Mutating a helical minibinder against a TIGR02646 family protein

The surface covered by the binder, on a TIGR02646 family protein from Thiotrichaceae, was formed by three stretches of chain: a helix running into a loop that carried a phenylalanine, a polar segment of strand and loop, and a helix that mixed nonpolar side chains with charged ones. All structures and changes in binding described here were computed by a model, and none was measured.

Target sequence: MRYIHKQAAPDFFVTEIEQPEFDDSTFSLHCKTRLREYISTEQQQLCAYCEAKLEKNHSHLEHMEPQKQNPKRRFDYQNLVASCDGGNASCSEQERDAYEGFDINSCGHRKDNAFDESLFLNPVVVKNIQAHFNYDRNTAEISASELAPAKASYMIDLLHLNSVYLCVSRDQARIAFVKVLINKTPQIQQQMLKQSRPFISFLQACFQQKEPQSK

Starting sequence of the 71-residue binder: KMAEKLWRLLRAIRREGPFDFDVDDFDFDDDDDDEEDLKEFGELIKEILKKGDYSLAELLREINEFARRRR

In silico complex, binder last:
């Protein structure tokens, strides 16, 4: 999970929400679609939670603090991220048979209205959020680091970040990256780890020779 | 469900390695009717992993094949 450096709210969104009669029923589908695409670009096309590639038809606008708990933040740009749809929505129809009998719901849809402000590690606020998680190269599992283990464990469970689908997806990204690294110098390999790519925090944990950035 | 139990066992083997993992030490649920089948799977996966590298996707296919034969 990476820190998200949010830009200023885009003018088209500010204009929409500042209309005198604006409410949830008047929030246009066109504006919601543009906003999700704008935020997805802000996140380099990676899910705010699991870092899966965001697909246009398999992602959604996510309220980190749910409207049910804090209605005043429903249109707060700093509370909005793009999440993958997780679960079966992230699979092709051909892939769904491989996960039959597994609960693979994850990220924004798994979280739904659950939110504990005292435990939630907010990727828009916590600049060193990446240092709160460790990965196992062999199992592709995510775990809490020593930095704030109760909060990191809450996030892993809340978002189902160790679903079989996410573990398999991270492992596939590792294998694909090994193939890209064939015949590259160590310097070029480390440069490639600076590029945004699906599951980049896991790839960095597998292939960086130093500890993850803690600051 | 058997598939999730097989997955837990596979991850435990993958975490420790096929040479160091003892299937008899794995913590199955006390009411687990599938324990003999799970031990059979664990020994199968250990032998597979001793002979080569396999992706989690390939090992998931082994889980699905094994679970299907038990339905």
């Amino acid at each position: 999970m990476r820190y998200i450096h949010k830009q200023a709210a885009p003018d088209f969104f500010v204009t929409e929400i500042e209309q005198p009669e604006f409410d949830d029923s008047t929030f246009s589908l066109h504006c919601k679609t543009r906003l999700r695409e704008y935020i997805s670009t802000e996140q380099q096309q990676l899910c705010a939670y699991c870092e899966a590639k965001l697909e246009k038809n398999h992602s959604h606008l996510e309220h980190m603090e749910p409207q049910k708990q804090n209605p005043k933040r429903r249109f707060d740009y700093q509370n909005l991220v793009a999440s993958c749809d997780g679960g079966n929505a992230s699979c092709s129809e051909q892939e769904r048979d491989a996960y039959e009998g597994f609960d693979i719901n994850s990220c924004g849809h798994r979280k739904d209205n659950a939110f504990d402000e005292s435990l939630f590690l907010n990727p828009v606020v916590v600049k060193n959020i990446q240092a709160h998680f460790n990965y196992d190269r062999n199992t592709a599992e995510i775990s809490a680091s020593e930095l704030a283990p109760a909060k990191a464990s809450y996030m892993i469970d809340l978002l189902h970040l160790n679903s079989v689908y996410l573990c398999v997806s991270r492992d596939q990204a590792r294998i694909a990256f090994v193939k890209v690294l064939i015949n590259k110098t160590p310097q070029i390999q480390q440069q490639m780890l600076k590029q945004s790519r699906p599951f980049i925090s896991f790839l960095q944990a597998c292939f960086q020779q130093k500890e993850p950035q803690s600051k | 469900k058997m598939a999730e139990k097989l997955w837990r066992l596979l991850r435990a083997i993958r975490r420790e390695g096929p040479f160091d993992f003892d299937v008899d030490d794995f913590d199955f649920d006390d009411d687990d009717d599938d324990e003999e089948d799970l031990k059979e799977f664990g020994e199968l996966i250990k032998e597979i992993l001793k002979k080569g590298d396999y992706s989690l996707a390939e090992l998931l296919r082994e889980i699905n094949e094994f679970a299907r034969r038990r339905r």

In the binder's first helix, A3 and E4 lay against target F102, and W7 reached target F102, V164 and C167. Binder R11 and R15 formed salt bridges with target E141, while R14 hydrogen-bonded to the backbone of target N138. In the binder's third helix, L56 sat among target T139, C167, V168 and D171, L60 covered target A98, Y99 and F102, and N64 hydrogen-bonded to the backbone of target A98. Each mutant was made from, and compared with, the best design so far, called the working design.

The first mutant combined R11->H and L56->V. R11 had paired with target E141, and L56 had rested against target T139, C167, V168 and D171. The mutant ranked worse and was set aside. H11 touched target T139 and replaced the salt bridge with a hydrogen bond, while V56 kept the leucine's neighbours except T139. The shorter valine may have filled the site less well, but either mutation could have been responsible.

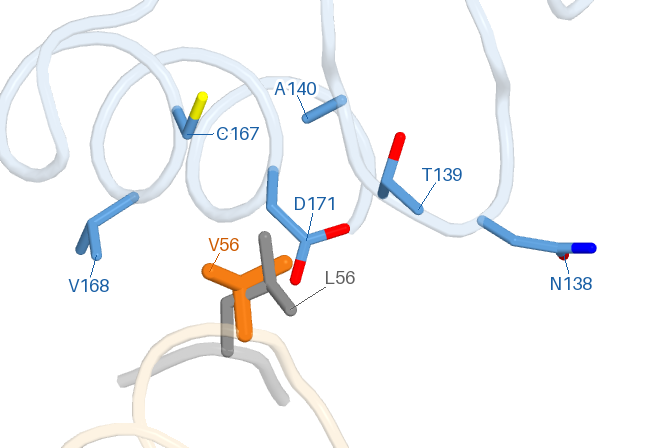
Binder mutation L56->V near target T139, C167, V168 and D171, with the old side chain in gray, the new one in orange and target residues in blue. Dashes in these pictures mark polar contacts in a single prediction; the text follows the consensus of the predictions, so the two can differ.

F26->Y and R69->A changed a loop residue and a third-helix residue, neither in consistent contact with the target. Predicted affinity was essentially unchanged. The replacements also stayed clear of the interface, which probably explained the result, and neither was kept.

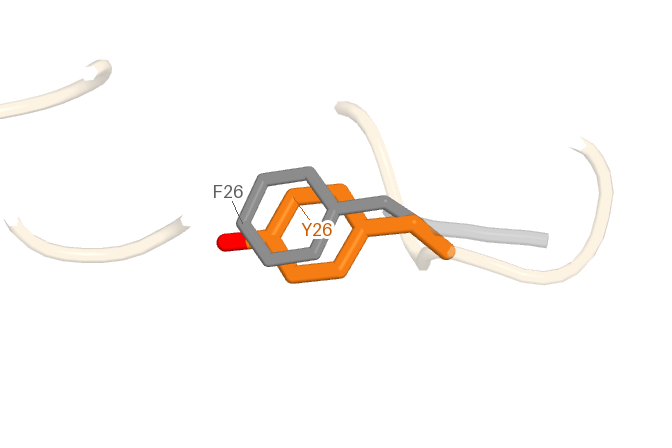
Binder mutation F26->Y, with no target residue near enough to be drawn.

W7->F and L56->A altered the tryptophan that spanned target F102, V164 and C167 and the leucine beside target C167 and V168. The pair was predicted to destabilize the complex severely and was discarded. The binder could no longer be placed reliably, so no new contacts could be read. Both mutations removed nonpolar bulk, a plausible cause, although their effects could not be separated.

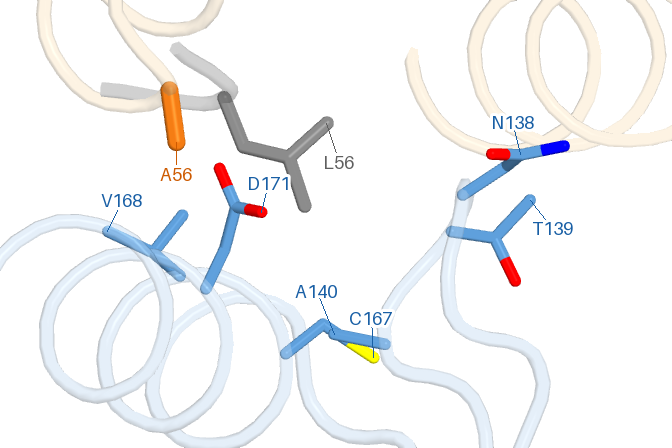
Binder mutation L56->A beside target T139, C167, V168 and D171.

R11->H and R15->Y replaced both arginines that paired with target E141. This mutant underperformed in silico, and the starting design stayed in place. H11 hydrogen-bonded to target E141, Y15 lay against target D136 and T139, and binder L56 lost touch with T139. The new contacts apparently did not make up for what the arginines had supplied.

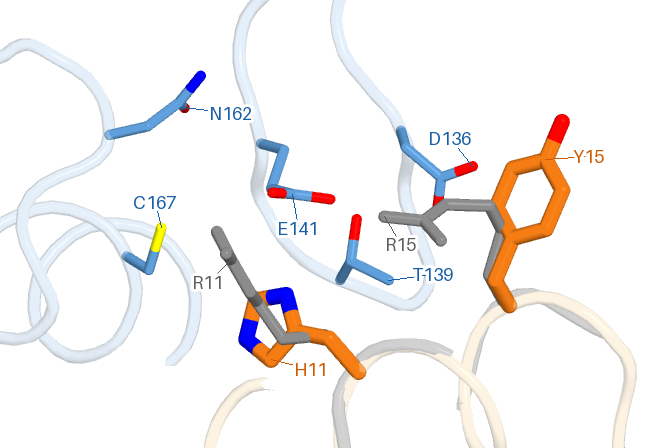
Binder mutations R11->H and R15->Y with target D136, T139 and E141.

A3->V enlarged a first-helix residue that touched target F102. Predicted affinity rose, and the mutant became the working design. V3 retained that contact and also reached target G101. Glycine leaves its backbone exposed, and the added methyl groups of valine probably covered this part of the loop more fully.

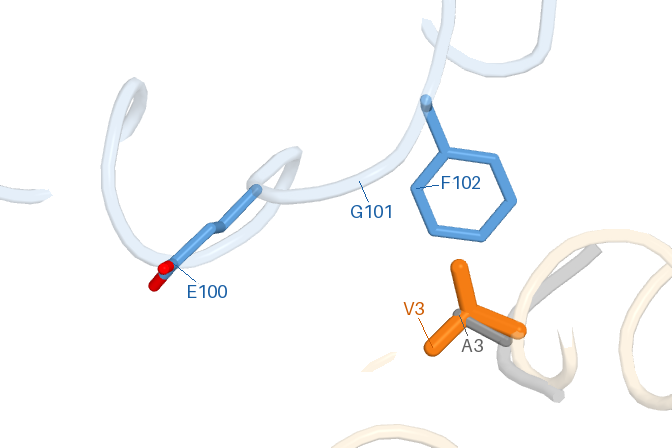
Binder mutation A3->V next to target E100, G101 and F102.

K1->S and I63->V changed residues with no lasting target contact. The mutant ranked level with the working design and was not kept. S1 hydrogen-bonded to the backbone of target G101, V63 grazed target F102, and binder W7 exchanged target C167 for V168. These adjustments may have been too small to matter, or may have cancelled out.

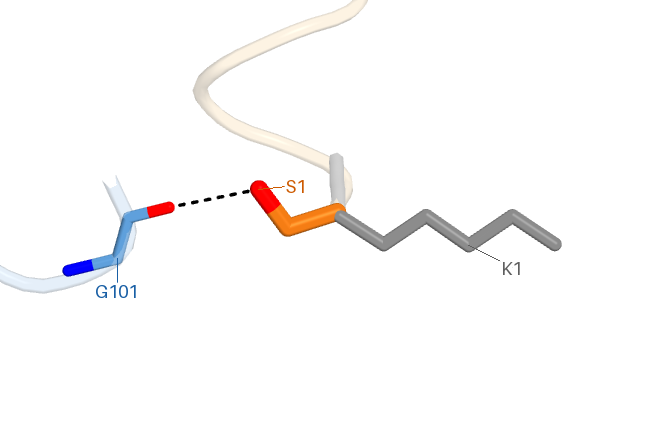
Binder mutation K1->S with target G101.

L56->H was made alone, replacing the leucine that lay among target T139, C167, V168 and D171. Predicted affinity fell sharply, so leucine stayed. H56 preserved the hydrogen bond from its backbone to target D171 but lost target C167. Binder W7 also lost C167, and binder R14 no longer rested against target N138 and T139. A flat, polar imidazole probably fitted poorly where a branched hydrocarbon had met cysteine and valine, and it may have displaced its neighbours.

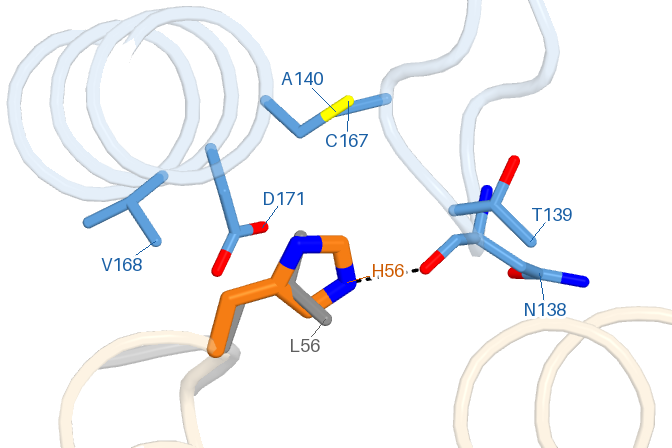
Binder mutation L56->H among target T139, C167, V168 and D171.

E4->A and L56->G came next. In the working design, E4 touched target F102 and hydrogen-bonded to the backbone of target D103, while L56 occupied its site by target C167 and V168. The mutant ranked far worse and was dropped. Its position on the target was too uncertain for contacts to be assigned. Glycine offers no side chain and tends to weaken helices, so a vacated leucine site was a likely cause, though E4->A may have contributed.

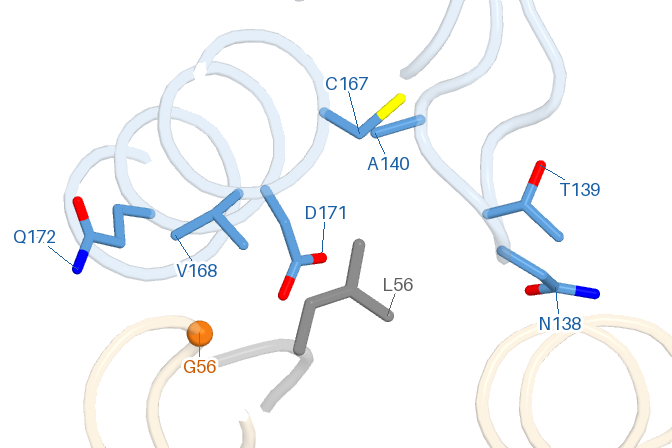
Binder mutation L56->G with target T139, C167, V168, D171 and Q172.

A57->R lengthened a third-helix residue that only brushed target V168 and Q172. It was predicted to leave the stability of the complex about the same and was not adopted. R57 lay against target Q172 and hydrogen-bonded to it. The cost of ordering a flexible side chain and displacing water may have offset the new bond.

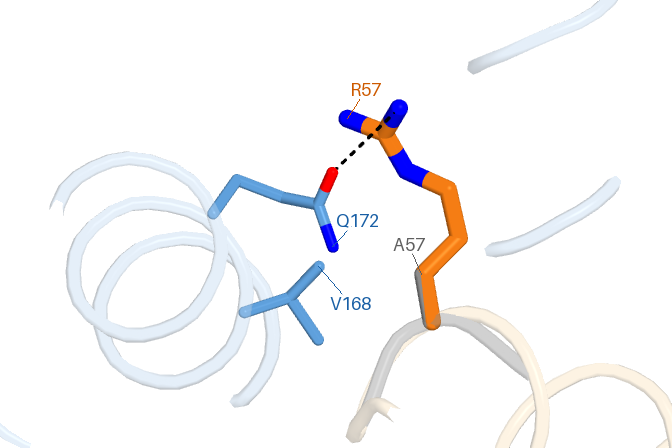
Binder mutation A57->R beside target V168 and Q172.

K1->S was then made alone, at the terminal lysine that had no settled contact with the target. The ranking hardly moved, and lysine was retained. S1 again bonded to the backbone of target G101, while binder E4 lost its bond to the backbone of target D103. The exchange may have brought no net benefit.

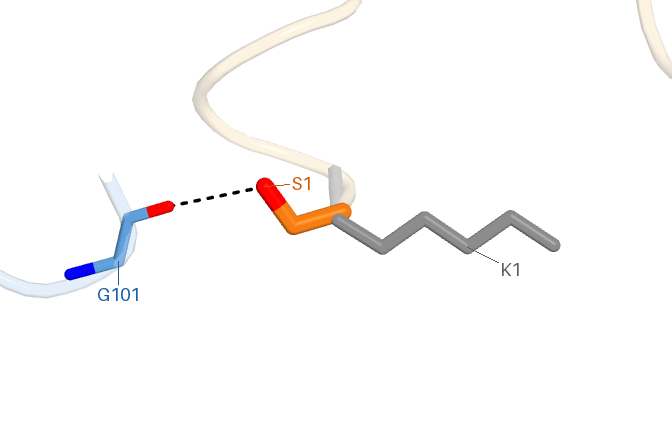
Binder mutation K1->S next to target G101.

R11->S and R15->F replaced the arginines that formed salt bridges with target E141. The mutant performed about as well as the working design in silico and was not carried forward. S11 made only glancing contact with target T139 and E141, and F15 leaned on target D136. Binder W7 lost target C167, and binder R14 and L56 lost target T139. The salt bridges thus seemed replaceable, perhaps because ion pairs at a surface gain little over their interactions with water.

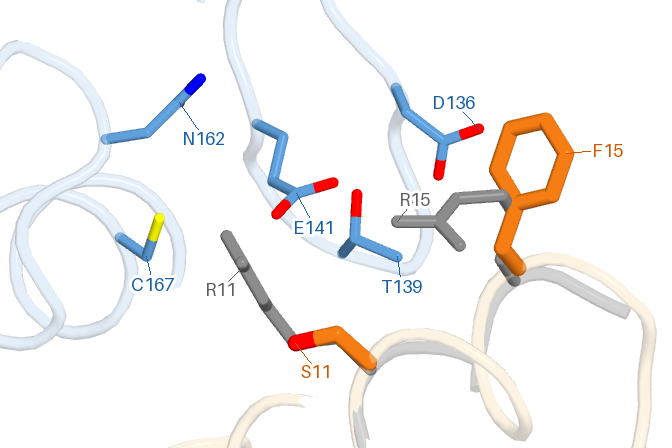
Binder mutations R11->S and R15->F with target D136, T139 and E141.

R11->Q and D53->E changed an arginine paired with target E141 and a loop residue with no regular target contact. Together they were predicted to stabilize the complex, and both entered the working design. Q11 gave up the salt bridge to lie against target T139 and hydrogen-bond to its backbone, while binder R14 lost contact with T139. E53 stayed out of the interface. Glutamine, whose neutral amide suits an exposed peptide group, was the likelier contributor, but neither mutation was tested alone.

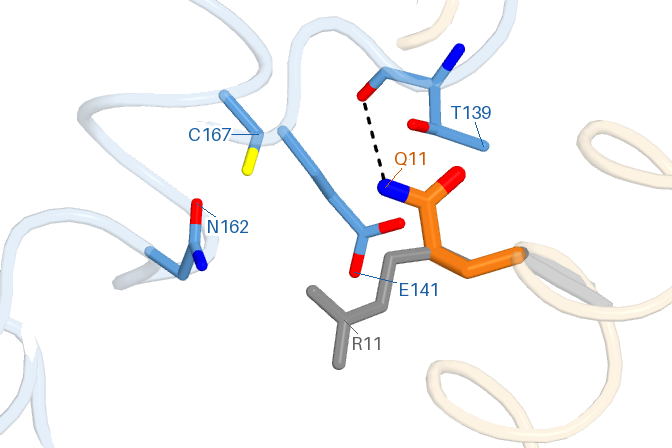
Binder mutation R11->Q near target T139, E141, N162 and C167.

R69->E reversed the charge of a third-helix residue that did not engage the target. Predicted affinity held steady, and the mutation was left behind. E69 found no target partner either, suggesting that charge at this position mattered little.

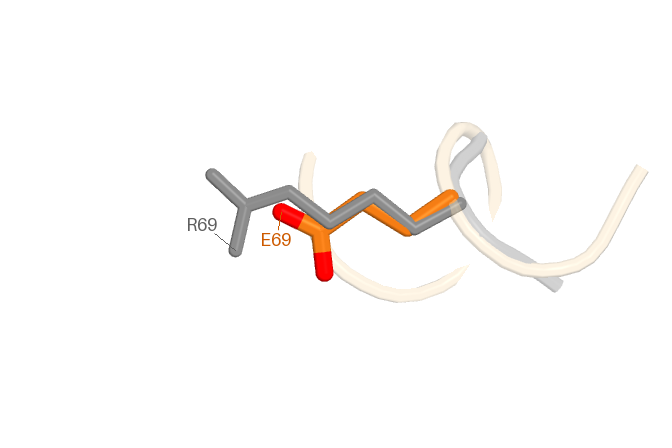
Binder mutation R69->E, with no target residue close enough to appear.

K1->S was tried on the updated working design, where the lysine still lacked a persistent contact. The mutant ranked about the same and was not kept. Serine once more hydrogen-bonded to the backbone of target G101. A bond at a chain end, which is usually mobile and well hydrated, probably added little.

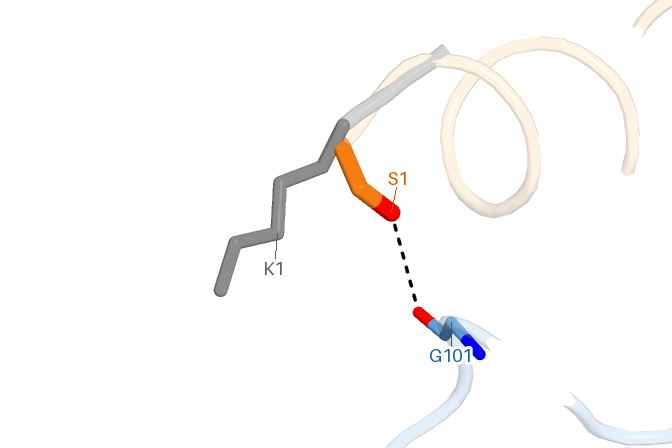
Binder mutation K1->S beside target G101.

A57->S added a hydroxyl to the alanine that skimmed target V168 and Q172. Predicted affinity showed no clear change, so alanine remained. S57 touched the same residues just as lightly, and binder K1 gained contact with target G101. With arginine also tolerated, this position appeared to lie on a permissive rim of the interface.

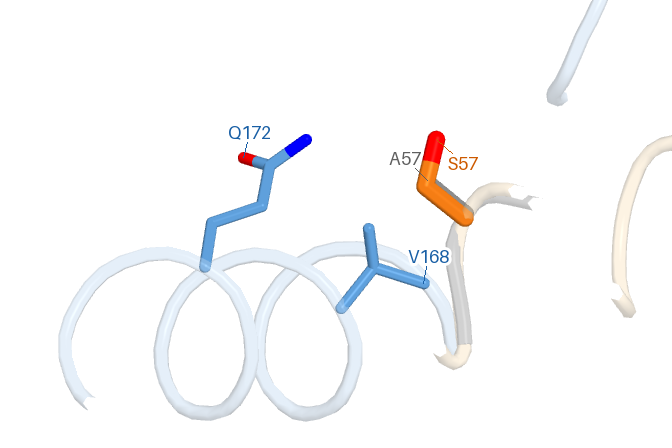
Binder mutation A57->S with target V168 and Q172.

Q11->Y and R14->H replaced the residues that hydrogen-bonded to the backbones of target T139 and N138, respectively; R14 also lay near the like-charged target R174. The mutant underperformed by a wide margin in silico and was rejected. Y11 kept the bond to target T139 and reached target E141. H14 touched target N138 and T139 but made no backbone bond, and binder W7 lost target C167. Losing the bond to N138 may have outweighed any relief from charge repulsion, although the bulky tyrosine could also have been responsible.

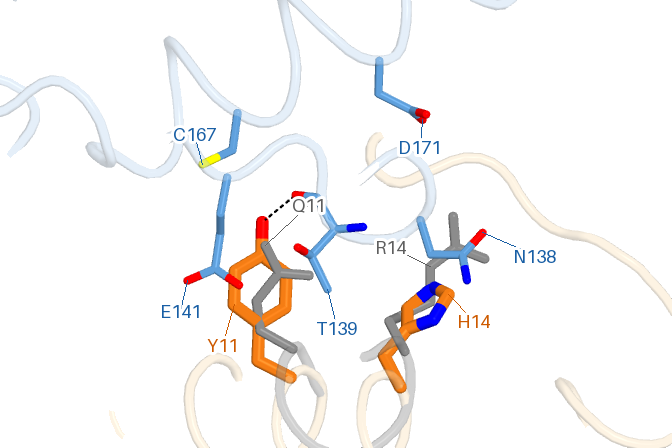
Binder mutations Q11->Y and R14->H with target N138, T139, E141, C167 and D171.

The best design overall carried A3->V, R11->Q and D53->E. It ranked better than the starting design, and its interface was predicted with confidence.

Final sequence: KMVEKLWRLLQAIRREGPFDFDVDDFDFDDDDDDEEDLKEFGELIKEILKKGEYSLAELLREINEFARRRR

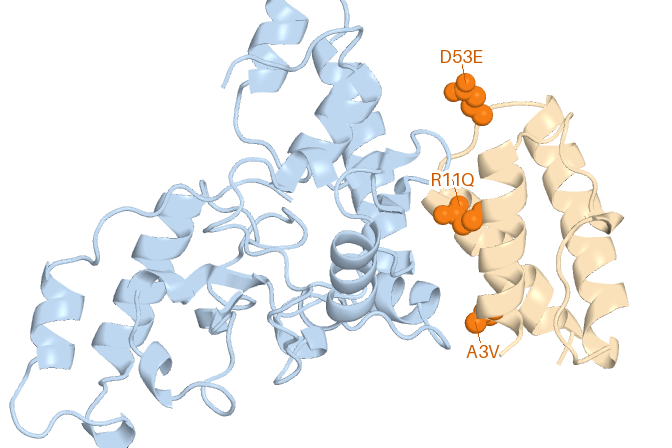
The whole final complex, with the target in pale blue, the binder in pale orange and the side chains that differ from the start as orange spheres.

The predictions favored a binder that covered target F102 and the helix face bearing V164, C167 and V168 with nonpolar side chains. Leucine at binder position 56 was the clearest preference: histidine alone sharply lowered predicted affinity, and every mutant with a smaller residue there ranked worse, though each carried a second mutation. Valine was favored over alanine at binder position 3, against target G101 and F102. Binder W7 and L60 completed this cover, with E4 against target F102 and N64 bonded to the backbone of target A98, but their separate contributions were not tested.

Along the polar segment, the predictions favored flexible side chains that hydrogen-bonded to the target backbone, with glutamine at binder position 11 facing target T139 and arginine at 14 facing target N138. This evidence came from paired mutations, as did the warning against histidine or tyrosine at 11 and histidine at 14. Binder R15 kept its salt bridge to target E141, although such pairing appeared replaceable. Extra hydrogen bonds from binder positions 1 and 57 brought no predicted gain, and the changes most worth avoiding were those that shrank the side chain at binder position 56 or made it polar.